Fitting a minibinder to an RNA methyltransferase

A protein surface that mixes acids, bases and exposed hydrocarbon is awkward to bind. A partner has to cover the greasy patches while compensating each nearby charge for the water it displaces. The site studied here, on an RNA methyltransferase from bacterial candidate phyla, posed this problem to a helical minibinder of 92 residues. No measurements enter this account: every structure and every outcome was computed.

The target sequence, possibly one domain of the enzyme: MKKFPFDVALDDIRSAHNVGAIFRTCDGAGVRKLYLGGITPYPPHNRIPKTALGATEYVDWERAEHLLTKLQELRGQGATIIAVEQTKESKPFHQVNYPENTVLVFGNEITGVRTEIVKLANFCVELPMFGHKESLNIATTVGIMCYHLAVS

The starting binder: NAEEYIKLGEFLDKVNTEEIYNLAAKYLKGAKDASSKEAKYVYMKFIFLQAKLKGIDSAIEYTKKQLKKFKDAKSKRFFYLLLIEYYEEKNQ

Backbone model:
């Protein structure tokens, strides 16, 4: 199975349903590593299997109970940390070059990526929104970003 | 203020003891709104810890109390969304 040189980090994702869908996306898009930060449900959580459909067996994942510390460590090892978050300085996701060893950070469904992680990130990217809604479901956002990096 | 919320959020993130829970509970009792990103983060982590230490029904009741306490639209929306998620978790 092909794996691309980028990782995904989840900053306090509460929904096991979304986490299971994200596992499936990470398998499909060839994500190298999935970090489950803070309160994010992790296997063998009973609701993850319903949407992951066995993908937890193929995705290289680990808990990062203290995600900020983990991301600091990864950046110190040469990773590029990119927060997927709407900020005044965020760039449209398709106008950015994604170096090897990029870590994409996705935030809590309600509160987004926490301020300390946004400050740590090399930069932020956003999905341009053309309709009435200001954001998409987090699992959908992960899917768009991961496939963009995998096929671009 | 934002710095105090950031520090409390770090404690809640790193340490999940009853002592930190009691400290956070005391601090949040004096909170005047929950509209900032930093305040929302602290409330989210605190309520998660409430659910772990005292059960999901306790977290639901606490969230309902905050919904009654805060009158601004941003804080009310935040606590409504949290309440929905906890009810969904309880029913599963």
């Amino acid at each position: 199975m092909k794996k691309f040189p980028f990782d995904v980090a989840l900053d306090d994702i509460r929904s096991a349903h979304n986490v299971g869908a994200i596992f499936r996306t990470c398998d499909g898009a060839g994500v190298r590593k999935l970090y489950l930060g803070g309160i994010t449900p992790y296997p063998p959580h009973n609701r993850i299997p319903k949407t992951a459909l066995g993908a937890t067996e193929y995705v290289d994942w680990e808990r990062a109970e203290h995600l900020l510390t983990k991301l600091q460590e990864l950046r110190g090892q040469g990773a590029t940390i990119i927060a997927v978050e709407q900020t005044k300085e965020s760039k449209p996701f398709h106008q950015v070059n994604y170096p090897e060893n990029t870590v994409l950070v996705f935030g809590n469904e309600i509160t987004g990526v926490r301020t300390e992680i946004v400050k740590l990130a090399n930069f932020c990217v956003e999905l341009p929104m053309f309709g009435h809604k200001e954001s998409l479901n987090i699992a959908t956002t992960v899917g768009i970003m991961c496939y963009h990096l995998a096929v671009s | 203020n934002a710095e105090e919320y950031i520090k409390l959020g770090e404690f809640l993130d790193k340490v999940n003891t009853e002592e930190i829970y009691n400290l956070a509970a005391k601090y949040l009792k004096g909170a005047k709104d929950a509209s900032s990103k930093e305040a929302k983060y602290v409330y989210m982590k605190f309520i998660f810890l409430q659910a772990k230490l005292k059960g999901i029904d306790s977290a639901i009741e606490y969230t309902k109390k905050q919904l009654k306490k805060f009158k601004d639209a941003k804080s009310k929306r935040f606590f409504y969304l949290l309440l929905i998620e906890y009810y969904e978790e309880k029913n599963q």

Each step mutated the parent sequence, meaning the best design up to that point.

For the first mutation, E10D, the model expected binding to rise. In helix 1 of the binder, Glu10 had sat near a like charge, target Glu116. The shorter aspartate instead formed a salt bridge with target Arg114, and binder Asp13 also settled against that arginine. Trading repulsion for attraction probably outweighed the loss of binder Tyr41's hydrogen bond to Arg114 and of binder Met44's contact with target Asn108. E10D was carried forward.

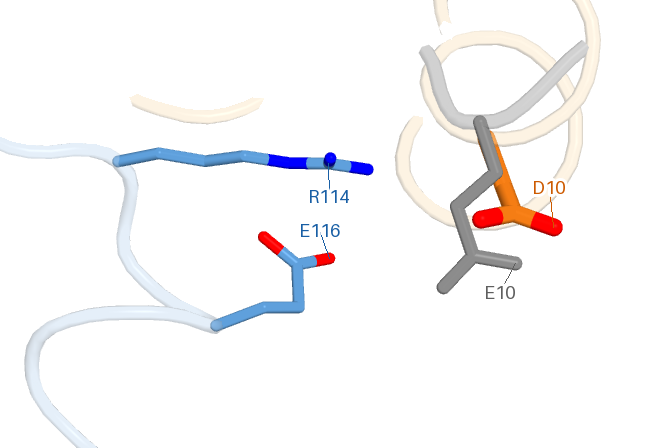
E10D beside target Arg114 and Glu116, with the old side chain gray, the new one orange and target residues blue. The close-ups each come from a single predicted structure, whose polar contacts are dashed; the description keeps to bonds found in a majority of the models.

With F48Y, in helix 3, predicted binding held about steady. Either ring rested against target Ile39, and the added hydroxyl found no hydrogen-bond partner on the target. Some helix 1 contacts shifted, to little apparent effect. The parent sequence was retained.

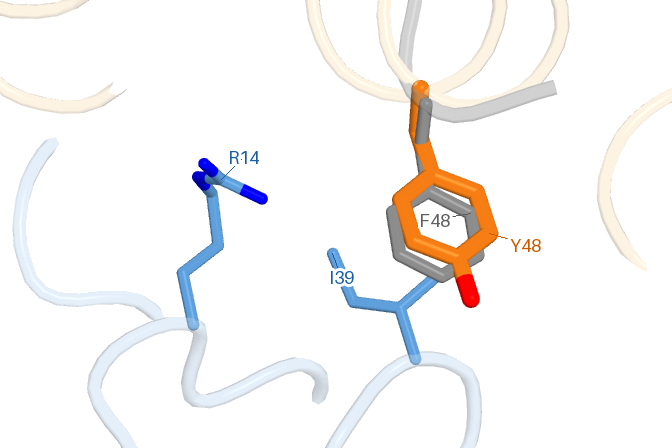
F48Y with target Arg14 and Ile39.

Judged against the parent sequence, F48E conferred far weaker predicted binding. Phe48 had covered target Ile39, but the model could not place the glutamate variant reliably. A carboxylate is costly to strip of water and was presumably a poor replacement for a ring lying on hydrocarbon. The mutation was dropped.

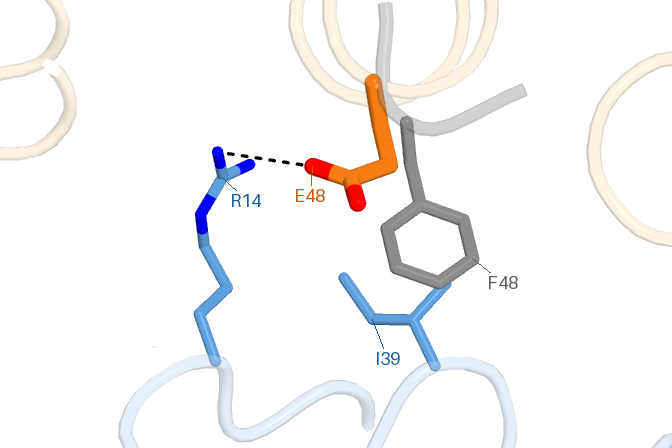
F48E with target Arg14 and Ile39.

Introducing Y41Q into helix 3 sharply lowered the binder's computed affinity. Tyr41 had lain against target Arg114, and with glutamine no dependable binding arrangement emerged. An aromatic ring offers arginine a broad, flat face, which a small amide probably could not supply. Tyr41 stayed.

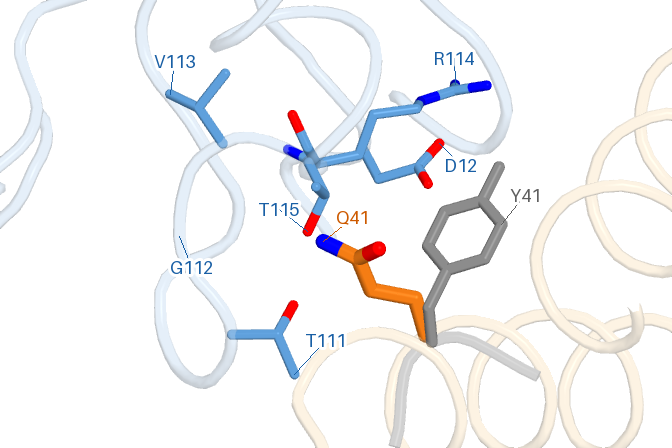
Y41Q with target Asp12, Thr111, Gly112, Val113, Arg114 and Thr115.

When K14S and L82M were included, the binder was predicted to track the parent sequence closely. In helix 1, Lys14 had only grazed target His66 and Thr69, and serine still grazed His66. In helix 5, methionine took over leucine's contact with target Ile110. A peripheral change and a conservative hydrophobic swap left the interface much as it was, and neither was kept.

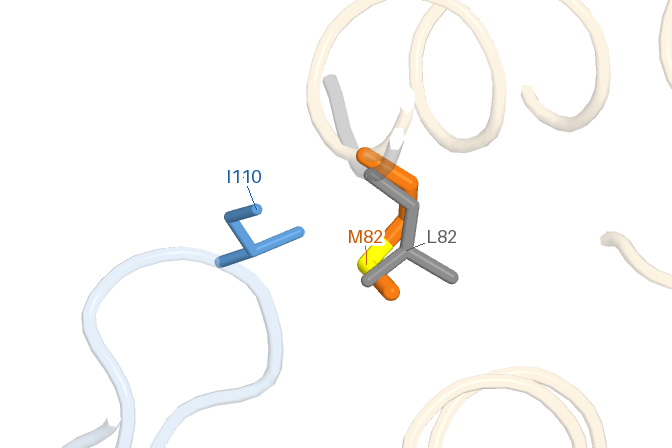
L82M with target Ile110.

For F48Y paired with L81A, the model expected binding to hold. Tyr48 again met target Ile39, and in helix 5 even alanine reached target Ile110, as leucine had. The result resembled that of F48Y alone, suggesting that the bulk of binder Leu81 mattered little. The parent sequence did not change.

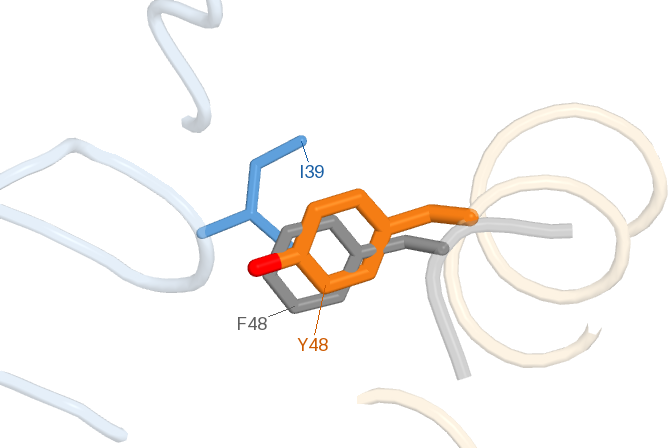
F48Y with target Ile39.

With F78W, in helix 5, modelled binding weakened. Phe78 had touched both Ile110 and Thr111 of the target, whereas tryptophan kept only Ile110. Binder Lys37 and Lys40 gained contacts with target Thr115 and Thr111, respectively, yet the larger indole seemed to fit this patch less well. Phe78 was retained.

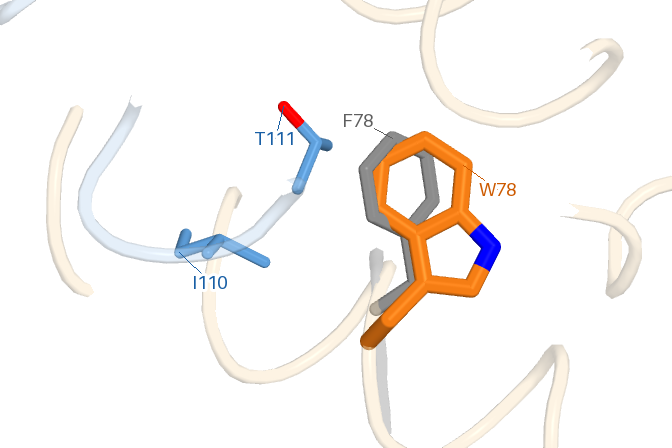
F78W with target Ile110 and Thr111.

Compared with the parent sequence, F48M gave diminished predicted binding. Methionine still reached target Ile39, although binder Lys45 lost its own contact with that residue. Alongside the tyrosine and glutamate results, this suggested that hydrophobicity met only part of the need at position 48, and that a rigid ring served better than a flexible chain. The mutation was discarded.

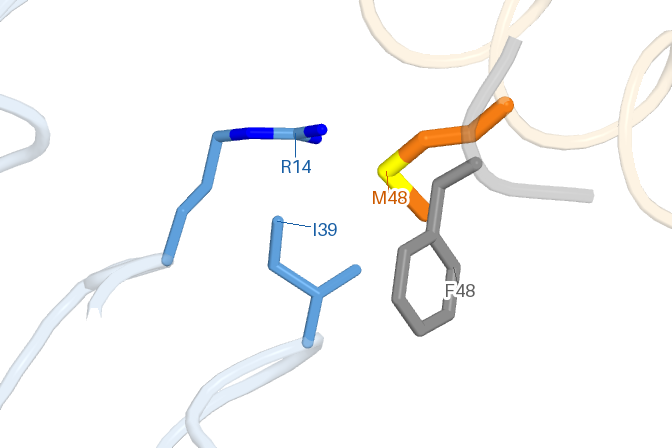
F48M with target Arg14 and Ile39.

Introducing E85Q into helix 5 raised the predicted affinity. Binder Glu85 had formed a salt bridge with target Arg14, but it also lay close to target Glu109. Neutral glutamine gave up both the bridge and the repulsion while staying against target Arg14 and Ile110. Elsewhere, binder Phe48 gained contact with Arg14, and binder Lys14 with target His66. The acid had plausibly cost more than its salt bridge returned. E85Q joined E10D in the parent sequence.

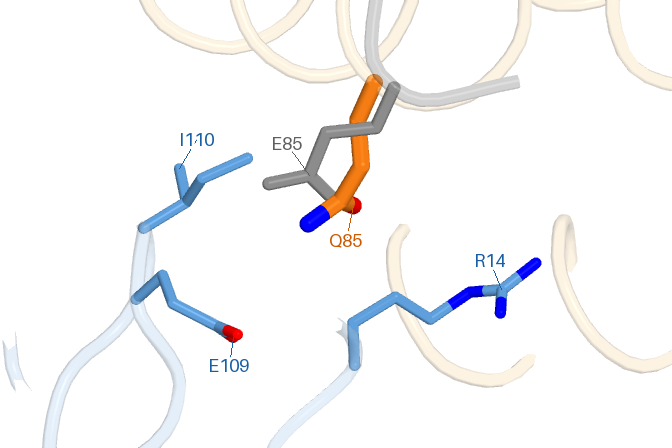
E85Q with target Arg14, Glu109 and Ile110.

Carrying K45L and F48Y, the binder was expected to fall far short of the parent sequence. In helix 3, Lys45 had formed a salt bridge with target Asp12 and leaned on target Ile39, while Phe48 lay against target Arg14 and Ile39. The variant's position was too uncertain for new contacts to be read. Since F48Y had been tolerated earlier, loss of the lysine was the likelier cause, though this step did not isolate it. Neither mutation was adopted.

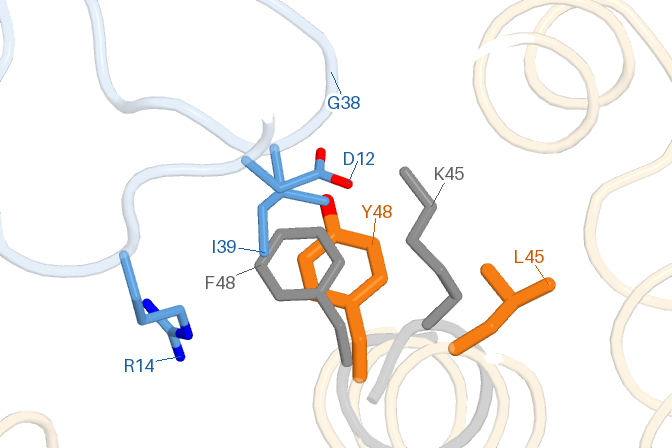
K45L and F48Y, laid onto the parent's pose, with target Asp12, Arg14, Gly38 and Ile39.

For F48Y together with Y86F, the model expected stronger binding. Tyr48 kept the ring's contacts with target Arg14 and Ile39 and now hydrogen-bonded to target Asn108. In helix 5, Tyr86 had rested on Arg14, which phenylalanine only brushed. Binder Lys37 gained a hydrogen bond to the backbone of target Thr111, while binder Lys45 left Ile39. Tyrosine at 48 had brought no gain before, so its hydroxyl may have needed the surroundings created by Y86F or E85Q, but the credit could not be divided. Both new mutations were carried forward.

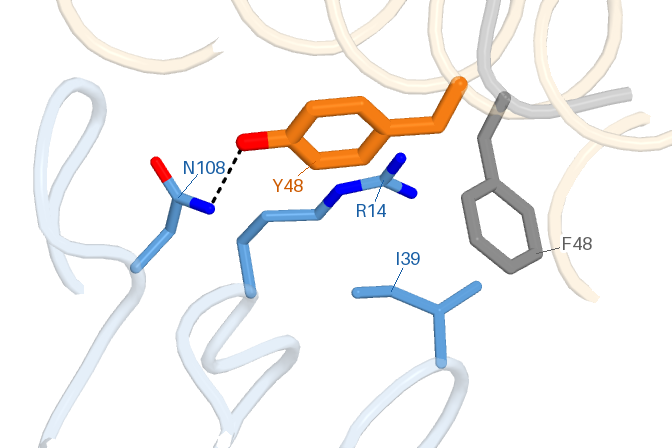
F48Y with target Arg14, Ile39 and Asn108.

With E38I and M44V, both in helix 3, predicted binding weakened greatly. Glu38 had hydrogen-bonded to target Thr115, whereas isoleucine found no lasting contact. Met44 had spanned target Asp12, Asn108 and Thr111, but the short, branched valine reached only Thr111. Binder Lys37 and Phe78 also lost their hold on that threonine. Lost polarity, lost reach or both could have been responsible, and the pair was rejected.

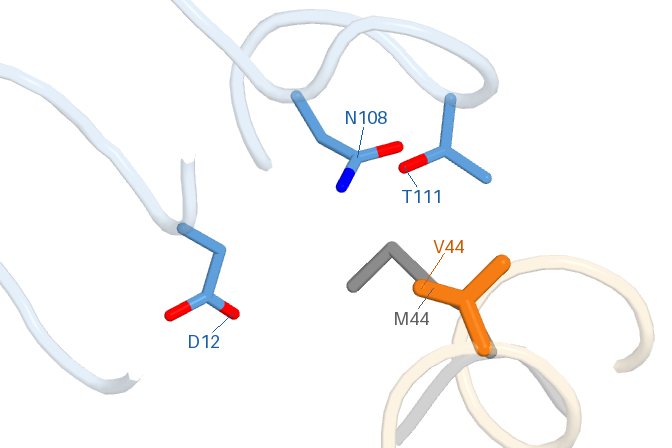
M44V with target Asp12, Asn108 and Thr111.

Judged against the parent sequence, K45N conferred much poorer computed binding. Lys45 had lain against target Asp12 and paired with its charge, and with asparagine the model settled on no trustworthy complex. This step isolated position 45. Both a greasy and a polar replacement had now accompanied large losses, pointing to a need for lysine's positive charge and length. Lys45 stayed.

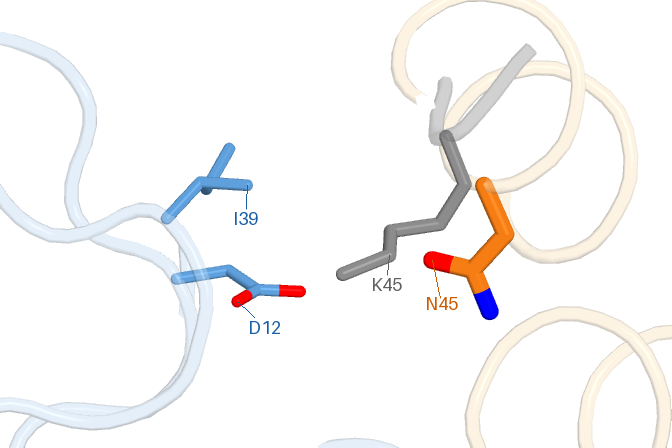
K45N with target Asp12 and Ile39.

Introducing D10A and Y48F lowered the expected affinity steeply. Ala10 lost the salt bridge to target Arg114 and made no stable contact in its place. Phe48 still covered target Arg14 and Ile39 but had no hydroxyl for target Asn108. Binder Tyr41 regained its hydrogen bond to Arg114, apparently too little compensation. Either loss could have dominated, and neither mutation was kept.

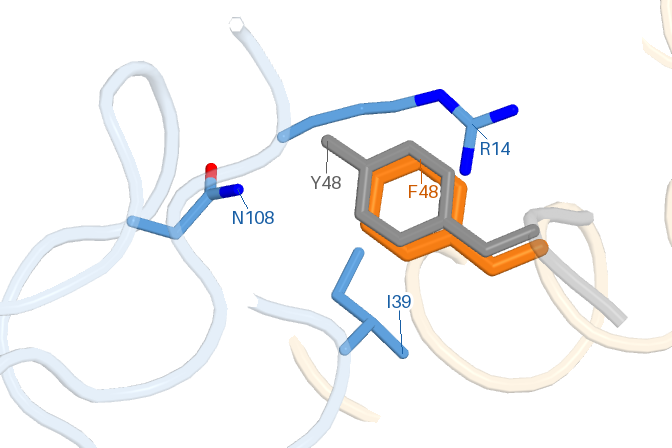
Y48F with target Arg14, Ile39 and Asn108.

When D10N and M44H were included, the binder was predicted to underperform the parent sequence by a wide margin. Asn10 reduced the salt bridge with target Arg114 to a hydrogen bond. His44 abandoned methionine's contacts with target Asp12, Asn108 and Thr111, instead touching and hydrogen-bonding to target Arg14. The hydrogen bonds from binder Lys37 to Thr111 and from binder Tyr48 to Asn108 also vanished. The new polar contacts seemed a poor exchange, although the mutations' separate shares were unknown. Both were dropped.

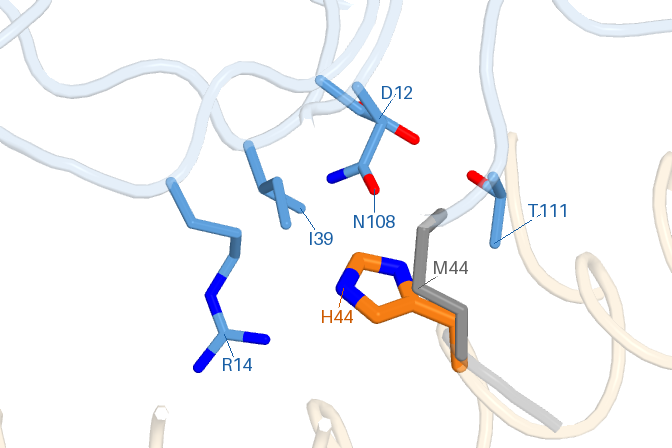
M44H with target Asp12, Arg14, Ile39, Asn108 and Thr111.

The best design overall carried E10D, F48Y, E85Q and Y86F. It was predicted to bind far better than the starting binder, and its interface was modelled with confidence.

Its sequence: NAEEYIKLGDFLDKVNTEEIYNLAAKYLKGAKDASSKEAKYVYMKFIYLQAKLKGIDSAIEYTKKQLKKFKDAKSKRFFYLLLIQFYEEKNQ

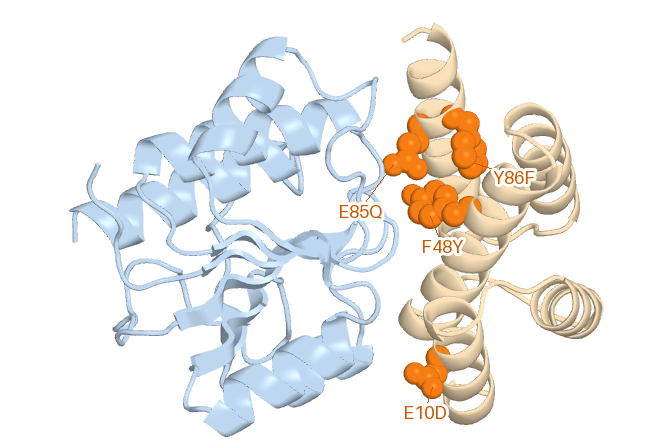
The final complex, with the target pale blue, the binder pale orange and the side chains that differ from the start as orange spheres.

Taken together, the predictions favored a binder anchored by helix 3. That helix called for an aromatic ring at 41 against target Arg114 and a long, positive lysine at 45 against target Asp12. It also called for a ring at 48 over target Ile39 and Arg14, with tyrosine reaching target Asn108 in the design that also had binder Gln85 and Phe86. Binder Glu38, at target Thr115, and the long, flexible binder Met44 appeared worth preserving, though they were changed only in double mutants. Binder Lys37, which paired with the target's own Glu85 and bonded to its backbone, was never varied.

On the flanks, the predictions favored a short acid at binder position 10 facing target Arg114, and a neutral amide at 85, where target Arg14 and Glu109 presented opposing charges. Hydrophobic side chains at binder positions 78, 81 and 82 covered target Ile110, with phenylalanine preferred over tryptophan at 78 and more latitude at the other two. The changes to avoid, by these predictions, were removing the rings at 41 or 48, neutralizing 45 and probably 10, and placing glutamate at 10 or 85, where it faced an acid on the target.